# Reading an antibody interface with aspartate 1-decarboxylase

The target is bacterial aspartate 1-decarboxylase: MERIMCKSKLHRATVTQAELYYEGSVTIDADLMDAADIIPYEKIQVVNINNGSRFESYAIQGKRRSGTICINGAAARNAAVGDHIIIITYANYTEEELKTFKPTIILMDKDNKIKDIKHTNEILEV

The starting antibody Fv, with VH and VL each numbered sequentially: VH: QVQLQQSGPRLVRPSQTLSLTCAISGDSVSNTTAAWSWIRQSPSRGLEWLGRTLFYRRWKDDYAVSVKSRITVNPDTSRNQFTLQLNSVTPEDTALYYCAREHYDIAKMDFYFHYWGQGTLVTVSS VL: QSALTQPASVSGSPGQSITISCTGTSSDGRYWDYVSWYQQHPDKAPKVLLYEVSKRASGVSSRFSGSKSGNTASLTISGLQAEDQADYHCSSDSAEDPEVFGGGTKLTVL

Structure prediction before any mutation:
């Protein structure tokens, strides 16, 4: 039996761009993708803290060290530049894998730099 | 203490492939806070970053736009080394080639070239 | 065009302070958080002095300091000494590449 678990989060990222007329996706700084264990075209969920919207998309690689978080396509109607969001990935885990499972949680600062990386089940403030 | 030892030919003919090796001591090529780069230096262009390989969960490669179509940087975990291959060289590829260990700490956002190899002067001519 | 611009040379006398500039054309100011400075003596590999604008690498004298303003980063060497005579390179990101070096500055100690 496999359980779908929260694999990773980019917690409280800041939207830097919204491009309505681009193909639907989220462009993410590749260093942030590496830290959060996200590969190109991986399915992601986005939760907008500012307006409560939630949507699904896929990641595409942005320039390293840029802090880029760009919402592309129709989802750009659900986010404004400067909004705070949470980017969440899920994965299937076997019972054996769950014995050592911990989510990877990336705490972000206001400039989309990494403030801390946690591997814990503790409840985090938004 | 980290040391980088370069090896490879000093003369390569135009249209051939330039291959250089960088052996690592005092660190692992799979160190998750390091990236392994090739940088060249010439009087006309100064220092020029060519590309890198790094391991953070998976192997990743980044290449400079100017050489992206011709370059490969490969890690070798069994020999604890990394290599440069630059295809289809021209006399403009004549330079002093360095390998370098880049401190690449995504969690702390610290990035700089800490350790350098001794340099290999490569001449591309008929 | 879009390279990091440094003066070709600067000079100073022992005991003085000198400043070397590094100016980029990037429209994204976030890249200027990751400027590094390297010292290179003749026939030797570069040695890192500063990273992240102003952080000194391990073992680097406090005579070396860094700052930035707008799209210009600066390396300041105080109490200039004969062994400071070398080439100095800045590096940062650009829009195209994750690592770009300036053209280098030759420092002459008079």
């Amino acid at each position: 039996m496999e359980r779908i678990m929260c694999k990773s989060k980019l917690h409280r990222a800041t939207v830097t761009q919204a491009e309505l007329y681009y193909e639907g996706s989220v462009t993410i700084d590749a260093d942030l993708m590496d830290a959060a264990d996200i590969i190109p075209y991986e399915k992601i969920q986005v939760v907008n803290i500012n307006n409560g919207s939630r949507f699904e998309s896929y990641a595409i690689q942005g320039k390293r060290r840029s802090g880029t978080i760009c919402i592309n396509g129709a989802a750009a109607r659900n986010a404004a530049v400067g909004d705070h969001i949470i980017i969440i990935t899920y994965a299937n885990y076997t019972e054996e894998e769950l014995k050592t499972f911990k989510p990877t949680i990336i705490l972000m600062d206001k400039d989309n730099k990494i403030k801390d990386i946690k591997h814990t089940n503790e409840i985090l403030e938004v | 203490q980290v040391q980088l030892q370069q090896s490879g030919p000093r003369l390569v003919r135009p249209s051939q492939t330039l291959s250089l090796t960088c052996a690592i001591s005092g660190d692992s090529v799979s160190n998750t806070t390091a990236a392994w780069s090739w940088i060249r230096q010439s009087p006309s262009r100064g220092l020029e970053w060519l590309g890198r390989t790094l391991f953070y969960r998976r192997w990743k490669d980044d290449y400079a736009v100017s050489v992206k179509s011709r370059i490969t940087v490969n890690p070798d975990t069994s020999r604890n080394q990394f290599t440069l291959q630059l295809n289809s060289v021209t006399p403009e590829d004549t330079a002093l080639y360095y390998c370098a260990r880049e401190h690449y700490d995504i969690a702390k956002m610290d990035f700089y070239f800490h350790y350098w190899g001794q340099g290999t002067l490569v001449t591309v001519s008929s | 065009q879009s390279a990091l611009t440094q003066p070709a040379s600067v000079s100073g006398s022992p005991g003085q302070s000198i400043t070397i500039s590094c100016t980029g054309t990037s429209s994204d100011g976030r890249y200027w958080d990751y400027v590094s400075w390297y010292q290179q003596h003749p026939d030797k590999a570069p040695k890192v002095l500063l990273y992240e604008v102003s952080k000194r690498a391990s073992g680097v004298s406090s005579r070396f300091s860094g700052s930035k303003s707008g799209n210009t980063a600066s390396l300041t060497i105080s109490g200039l000494q004969a062994e400071d005579q070398a080439d100095y390179h800045c590096s940062s990101d650009s829009a195209e590449d994750p690592e770009v070096f300036g053209g280098g500055t030759k420092l002459t100690v008079l």

All structures here come from models, and all binding effects are predicted from them rather than measured.

## The VL loops and CDR-H3

Candidate 1 swaps R to K at VL position 30 and Y to Q at VL position 34. What follows from changing residues that touch target S66 and R65, respectively?

Prediction: It ranks about level with the start, which remains the reference. VL K30 has no steady contact, but VL Q34 keeps the packing on target R65 and hydrogen-bonds to its backbone. Gains may offset losses.

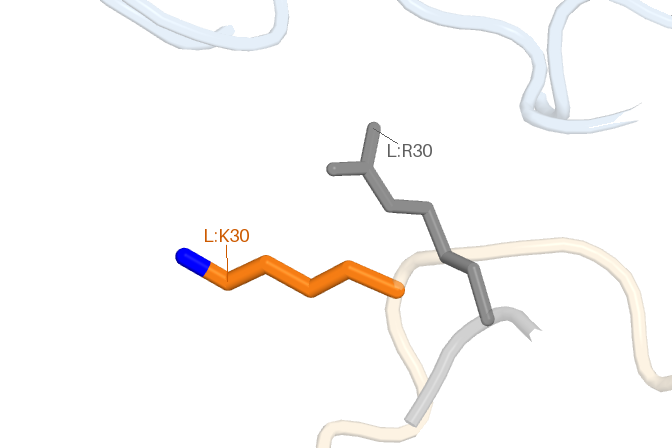
R to K at VL 30, old binder overlaid on the new pose, with old side chains gray, new ones orange and target residues blue, though none is near enough here. Here and below, any dashes link polar atoms that lie close in one sampled model; the text counts only contacts that most of the models share.

Candidate 2 swaps I to T at VH position 106. Can a smaller, polar residue replace one that rests against target D31?

Prediction: It is a far poorer predicted binder. VH T106 only grazes target I114, and VH Y104 also stops packing against target D31. The isoleucine's bulk probably helps seat the loop.

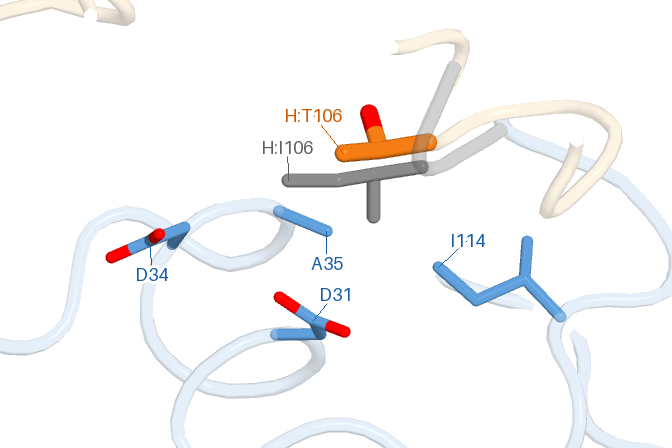
I to T at VH 106, with target D31, D34, A35 and I114.

Candidate 3 swaps Y to D at VL position 31 and D to L at VL position 93. The tyrosine lies against target K63, and the aspartate forms salt bridges with target K63 and R65. Does moving the charge matter?

Prediction: Expected affinity is about unchanged. VL D31 now pairs with target K63, while VL L93 packs against target K63 and R65, plausibly compensating.

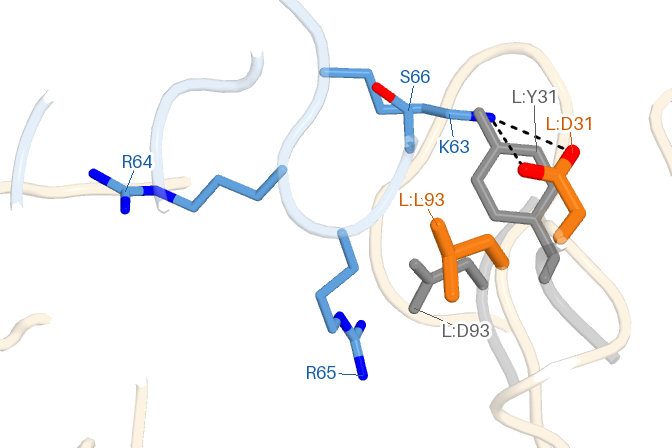
Y to D at VL 31 and D to L at VL 93, with target K63 through S66.

## Around target D34 and D37

Candidate 4 swaps K to R at VH position 60. The lysine forms a salt bridge with target D34, near target R64. How does arginine compare?

Prediction: The two score alike. VH R60 keeps the bridge and adds packing on target D34, so either positive side chain seems to serve.

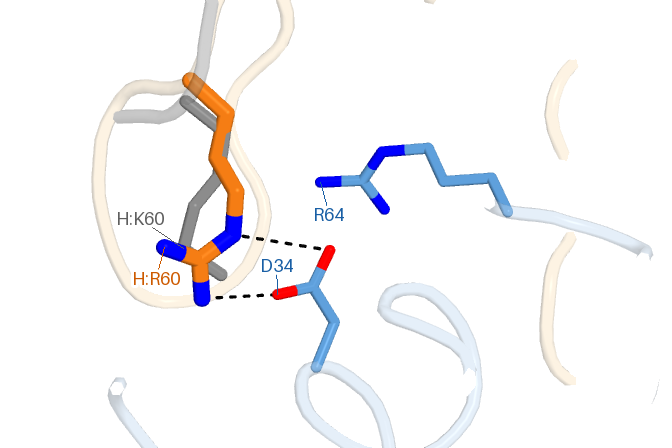
K to R at VH 60, with target D34 and R64.

Candidate 5 swaps R to N at VH position 57 and S to T at VL position 94. The arginine hydrogen-bonds to the backbone of target D34 and A35 and leans on target D37, while the serine's backbone bonds to target K63. What do the swaps do?

Prediction: They are expected to enhance affinity, and both enter the reference. VH N57 retains the target D34 and D37 contacts, and VL T94 retains its backbone bond. The contacts do not explain the gain, and neither swap can be credited alone.

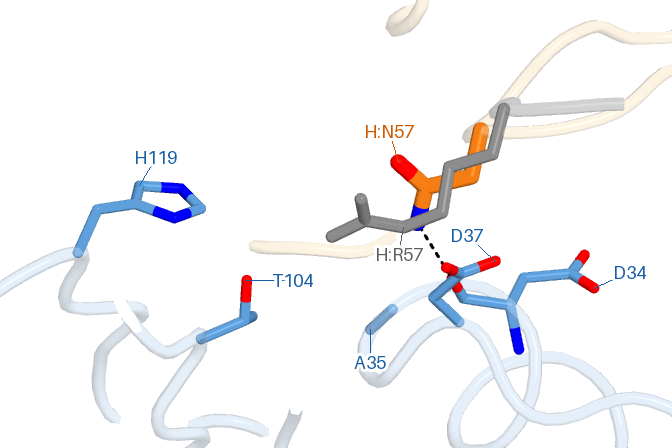
R to N at VH 57, with target residues including D34, A35 and D37.

## Around target K63, R65 and K113

Candidate 6 swaps M to R at VH position 109. What happens when the residue packed against target K113 becomes positive?

Prediction: The ranking hardly moves. VH R109 packs there too, perhaps using its long hydrocarbon stem as methionine would.

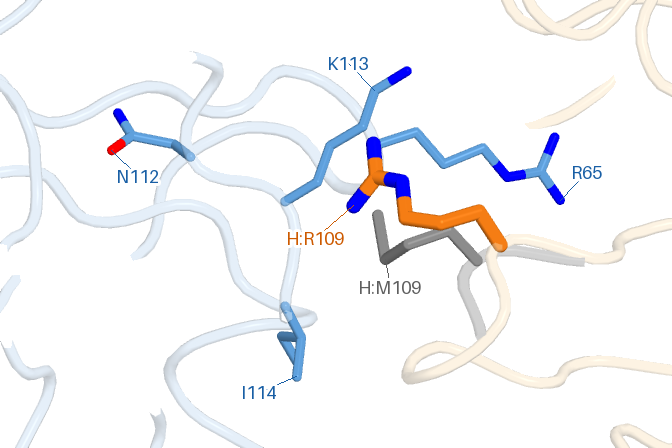
M to R at VH 109, with target R65, N112, K113 and I114.

Candidate 7 swaps M to V at VH position 109 and Y to D at VL position 34. The originals sit against target K113 and R65, respectively. How do shorter side chains fare?

Prediction: The pair scores below the reference. VH V109 still touches target K113, and VL D34 gains a salt bridge to target R65, but VH E102 loses its own. The acids may merely trade places, though neither swap is isolated.

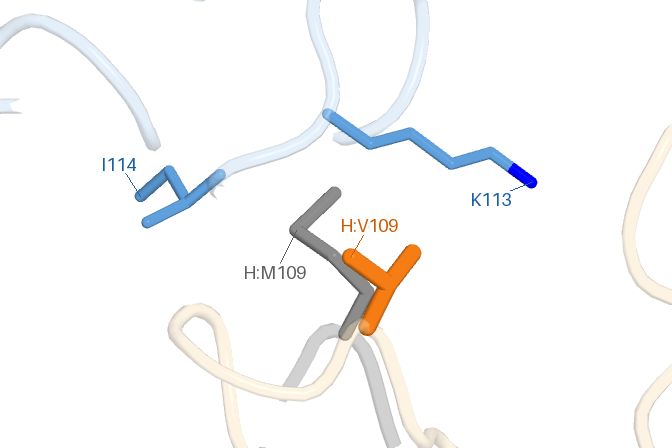
M to V at VH 109, with target K113 and I114.

Candidate 8 swaps R to K at VH position 52, close to the like charges of target R64 and R65. Does lysine make a difference?

Prediction: It is a comparable predicted binder and is not kept. VH K52 remains near target R65. VL D93 gains a salt bridge to that residue while VH D62 loses one to target R64, possibly an even exchange.

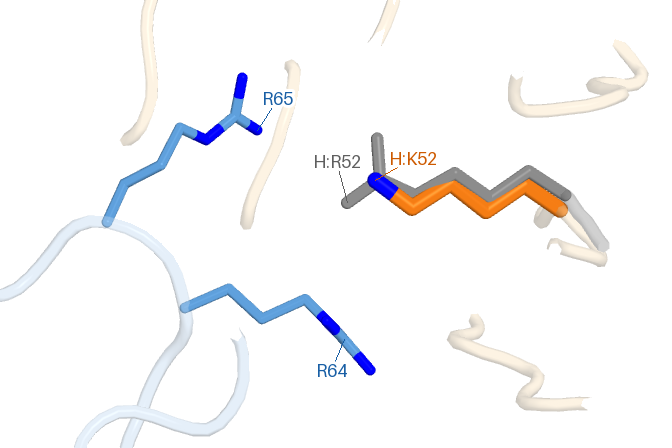
R to K at VH 52, with target R64 and R65.

Candidate 9 swaps D to K at VL position 97, which only brushes target K63. What does reversing this peripheral charge do?

Prediction: It is predicted to boost binding and joins the reference. VL K97 still makes little contact, while VL D93 shifts its salt bridge from target K63 to R65. The effect may be indirect, but the contacts leave the cause unclear.

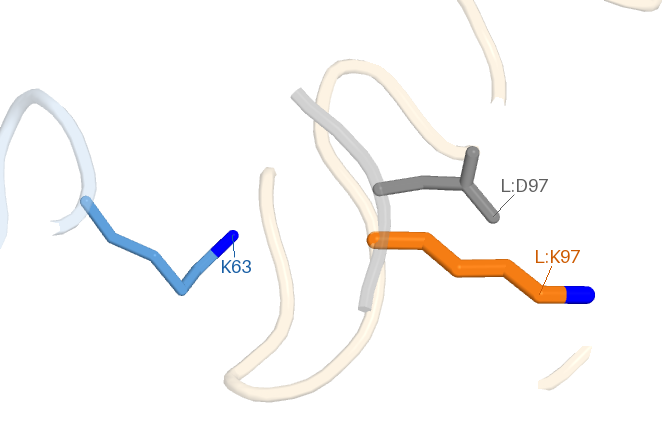
D to K at VL 97, with target K63.

Candidate 10 swaps Y to Q at VL position 34, this time alone. Can glutamine stand in for the ring against target R65?

Prediction: This candidate ranks lower. VL Q34 again packs against target R65 and bonds to its backbone, but VL R30 loses contacts with target S66, D111 and K113. The ring may support that arginine, which candidate 1 lacks.

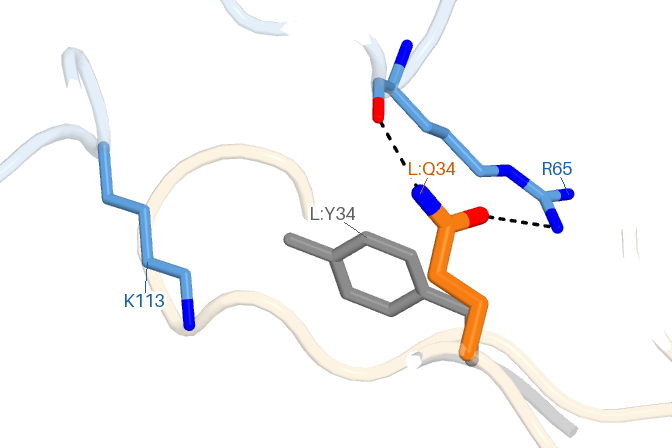
Y to Q at VL 34, with target R65 and K113.

## Charged residues across the site

Candidate 11 swaps R to Y at VH position 58 and D to Y at VL position 33. The arginine pairs with target D37 and touches target I39, while the aspartate scarcely reaches target K113. How do tyrosines compare?

Prediction: Together they are expected to reduce affinity. VH Y58 keeps only the packing on target I39. VL Y33 engages target D111 and K113, but VL R30 lets go of target S66 and D111. Either the missing salt bridge or this rearrangement could be responsible.

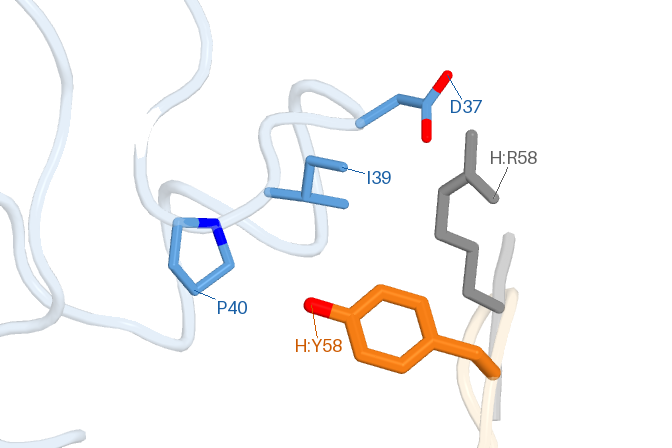
R to Y at VH 58, with target D37, I39 and P40.

Candidate 12 swaps Y to K at VH position 104. The tyrosine packs against target D31 and hydrogen-bonds to it. Does lysine suit this acidic partner?

Prediction: The swap is predicted to diminish binding. VH K104 ends up near target R65 instead, and VH M109 loses contact with target K113. Lost packing and charge repulsion are likely causes.

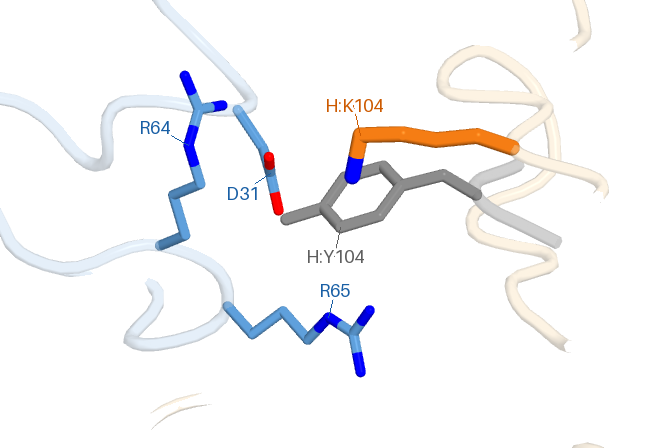
Y to K at VH 104, with target D31, R64 and R65.

Candidate 13 swaps K to Y at VH position 60. What if a ring replaces the lysine that packs and pairs with target D34?

Prediction: It scores far below the reference. VH Y60 still packs there, but a hydrogen bond replaces the salt bridge, and VH N57 loses its hold on target D34 and D37. Lost charge and added bulk may both count.

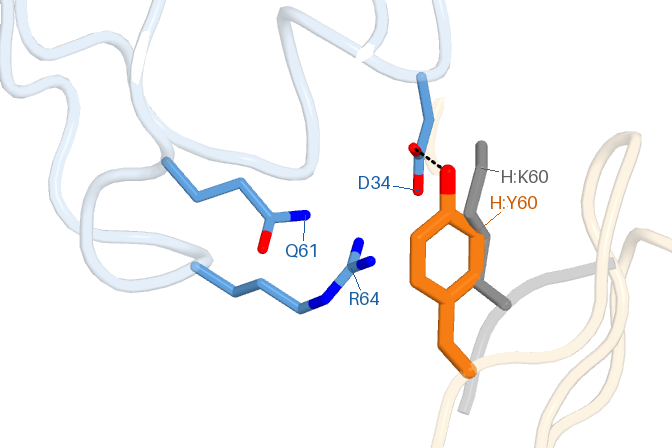
K to Y at VH 60, with target D34, Q61 and R64.

Candidate 14 swaps E to R at VL position 99, a salt-bridge partner of target R65. How does this charge reversal play out?

Prediction: The result is a poorer predicted binder. VL R99 puts positive charge beside target R65, which also loses its bridge to VH E102. Repulsion probably unsettles the arginine's acidic surroundings.

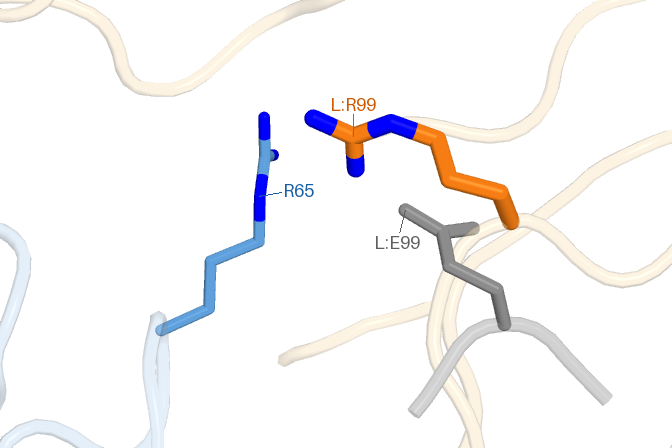
E to R at VL 99, with target R65.

## CDR-H2 and CDR-H3

Candidate 15 swaps L to P at VH position 54 and Y to N at VH position 56. The leucine skims target D34 and R64, and the tyrosine covers target D34 and A35. What is the combined effect?

Prediction: It ranks lower than the reference. VH P54 has no stable contact, VH N56 hardly reaches target D34, and VH N57 loses its contacts, although VH F55 and W59 gain some. The loop appears to rearrange, and either swap could be the cause.

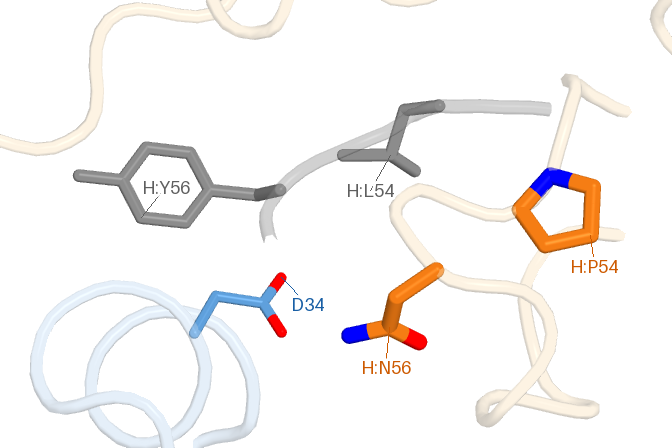
L to P at VH 54 and Y to N at VH 56, old binder overlaid on the new pose, with target D34.

Candidate 16 swaps A to M at VH position 107, which just reaches target I114 and I117. What does a longer side chain do here?

Prediction: It is a better predicted binder and becomes the reference. VH M107 lies against target I114, D116 and I117, and VH I106 also picks up target I114. Methionine probably covers nonpolar surface that alanine leaves open.

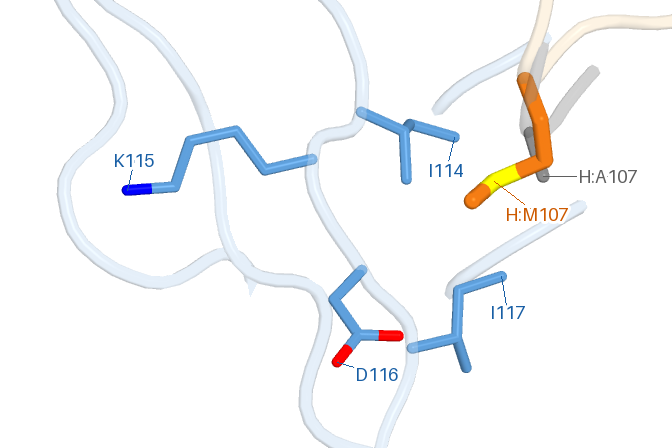
A to M at VH 107, with target I114 through I117.

Candidate 17 swaps K to Q at VH position 60. Can a neutral, flexible residue replace the lysine paired with target D34?

Prediction: Glutamine scores below lysine. VH Q60 keeps the packing without the salt bridge. Alongside the arginine and tyrosine results, this suggests that positive charge matters here.

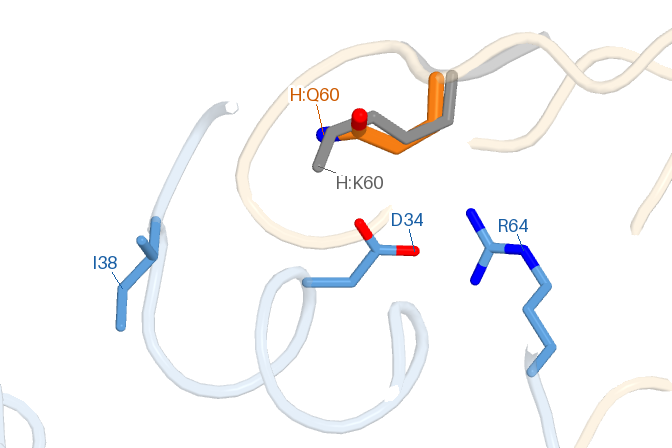
K to Q at VH 60, with target D34, I38 and R64.

## The whole interface

Candidate 16 is the best overall and ranks far higher than the start. It carries VH N57 and M107 with VL T94 and K97, and its interface is modelled with confidence.

Its sequence: VH: QVQLQQSGPRLVRPSQTLSLTCAISGDSVSNTTAAWSWIRQSPSRGLEWLGRTLFYNRWKDDYAVSVKSRITVNPDTSRNQFTLQLNSVTPEDTALYYCAREHYDIMKMDFYFHYWGQGTLVTVSS VL: QSALTQPASVSGSPGQSITISCTGTSSDGRYWDYVSWYQQHPDKAPKVLLYEVSKRASGVSSRFSGSKSGNTASLTISGLQAEDQADYHCSSDTAEKPEVFGGGTKLTVL

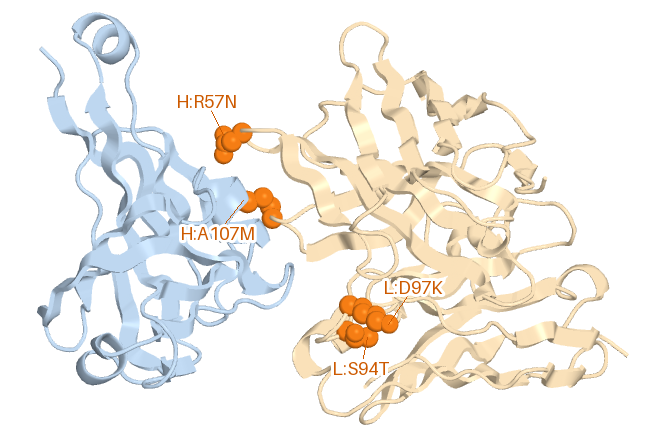
The final complex, with the target pale blue, the binder pale orange and side chains that differ from the start as orange spheres.

Along the target's acidic stretch from D31 to D37, the predictions favor a positive residue at VH 60, tyrosine at VH 104 and the nonpolar bulk of isoleucine at VH 106. VH Y56, N57 and R58 also contact this stretch, though the evidence for each comes from paired swaps.

Around target R65, they favor an acid at VL 99 and, at least alongside VL R30, tyrosine at VL 34. Target I114 and I117 suit a long nonpolar residue at VH 107, while VH 109 accepts methionine or arginine.

The predictions argue against neutral residues at VH 60, a small polar one at VH 106, and positive charge at VH 104 or VL 99. A new hydrogen bond or salt bridge is no guarantee of better predicted binding when neighboring contacts are lost.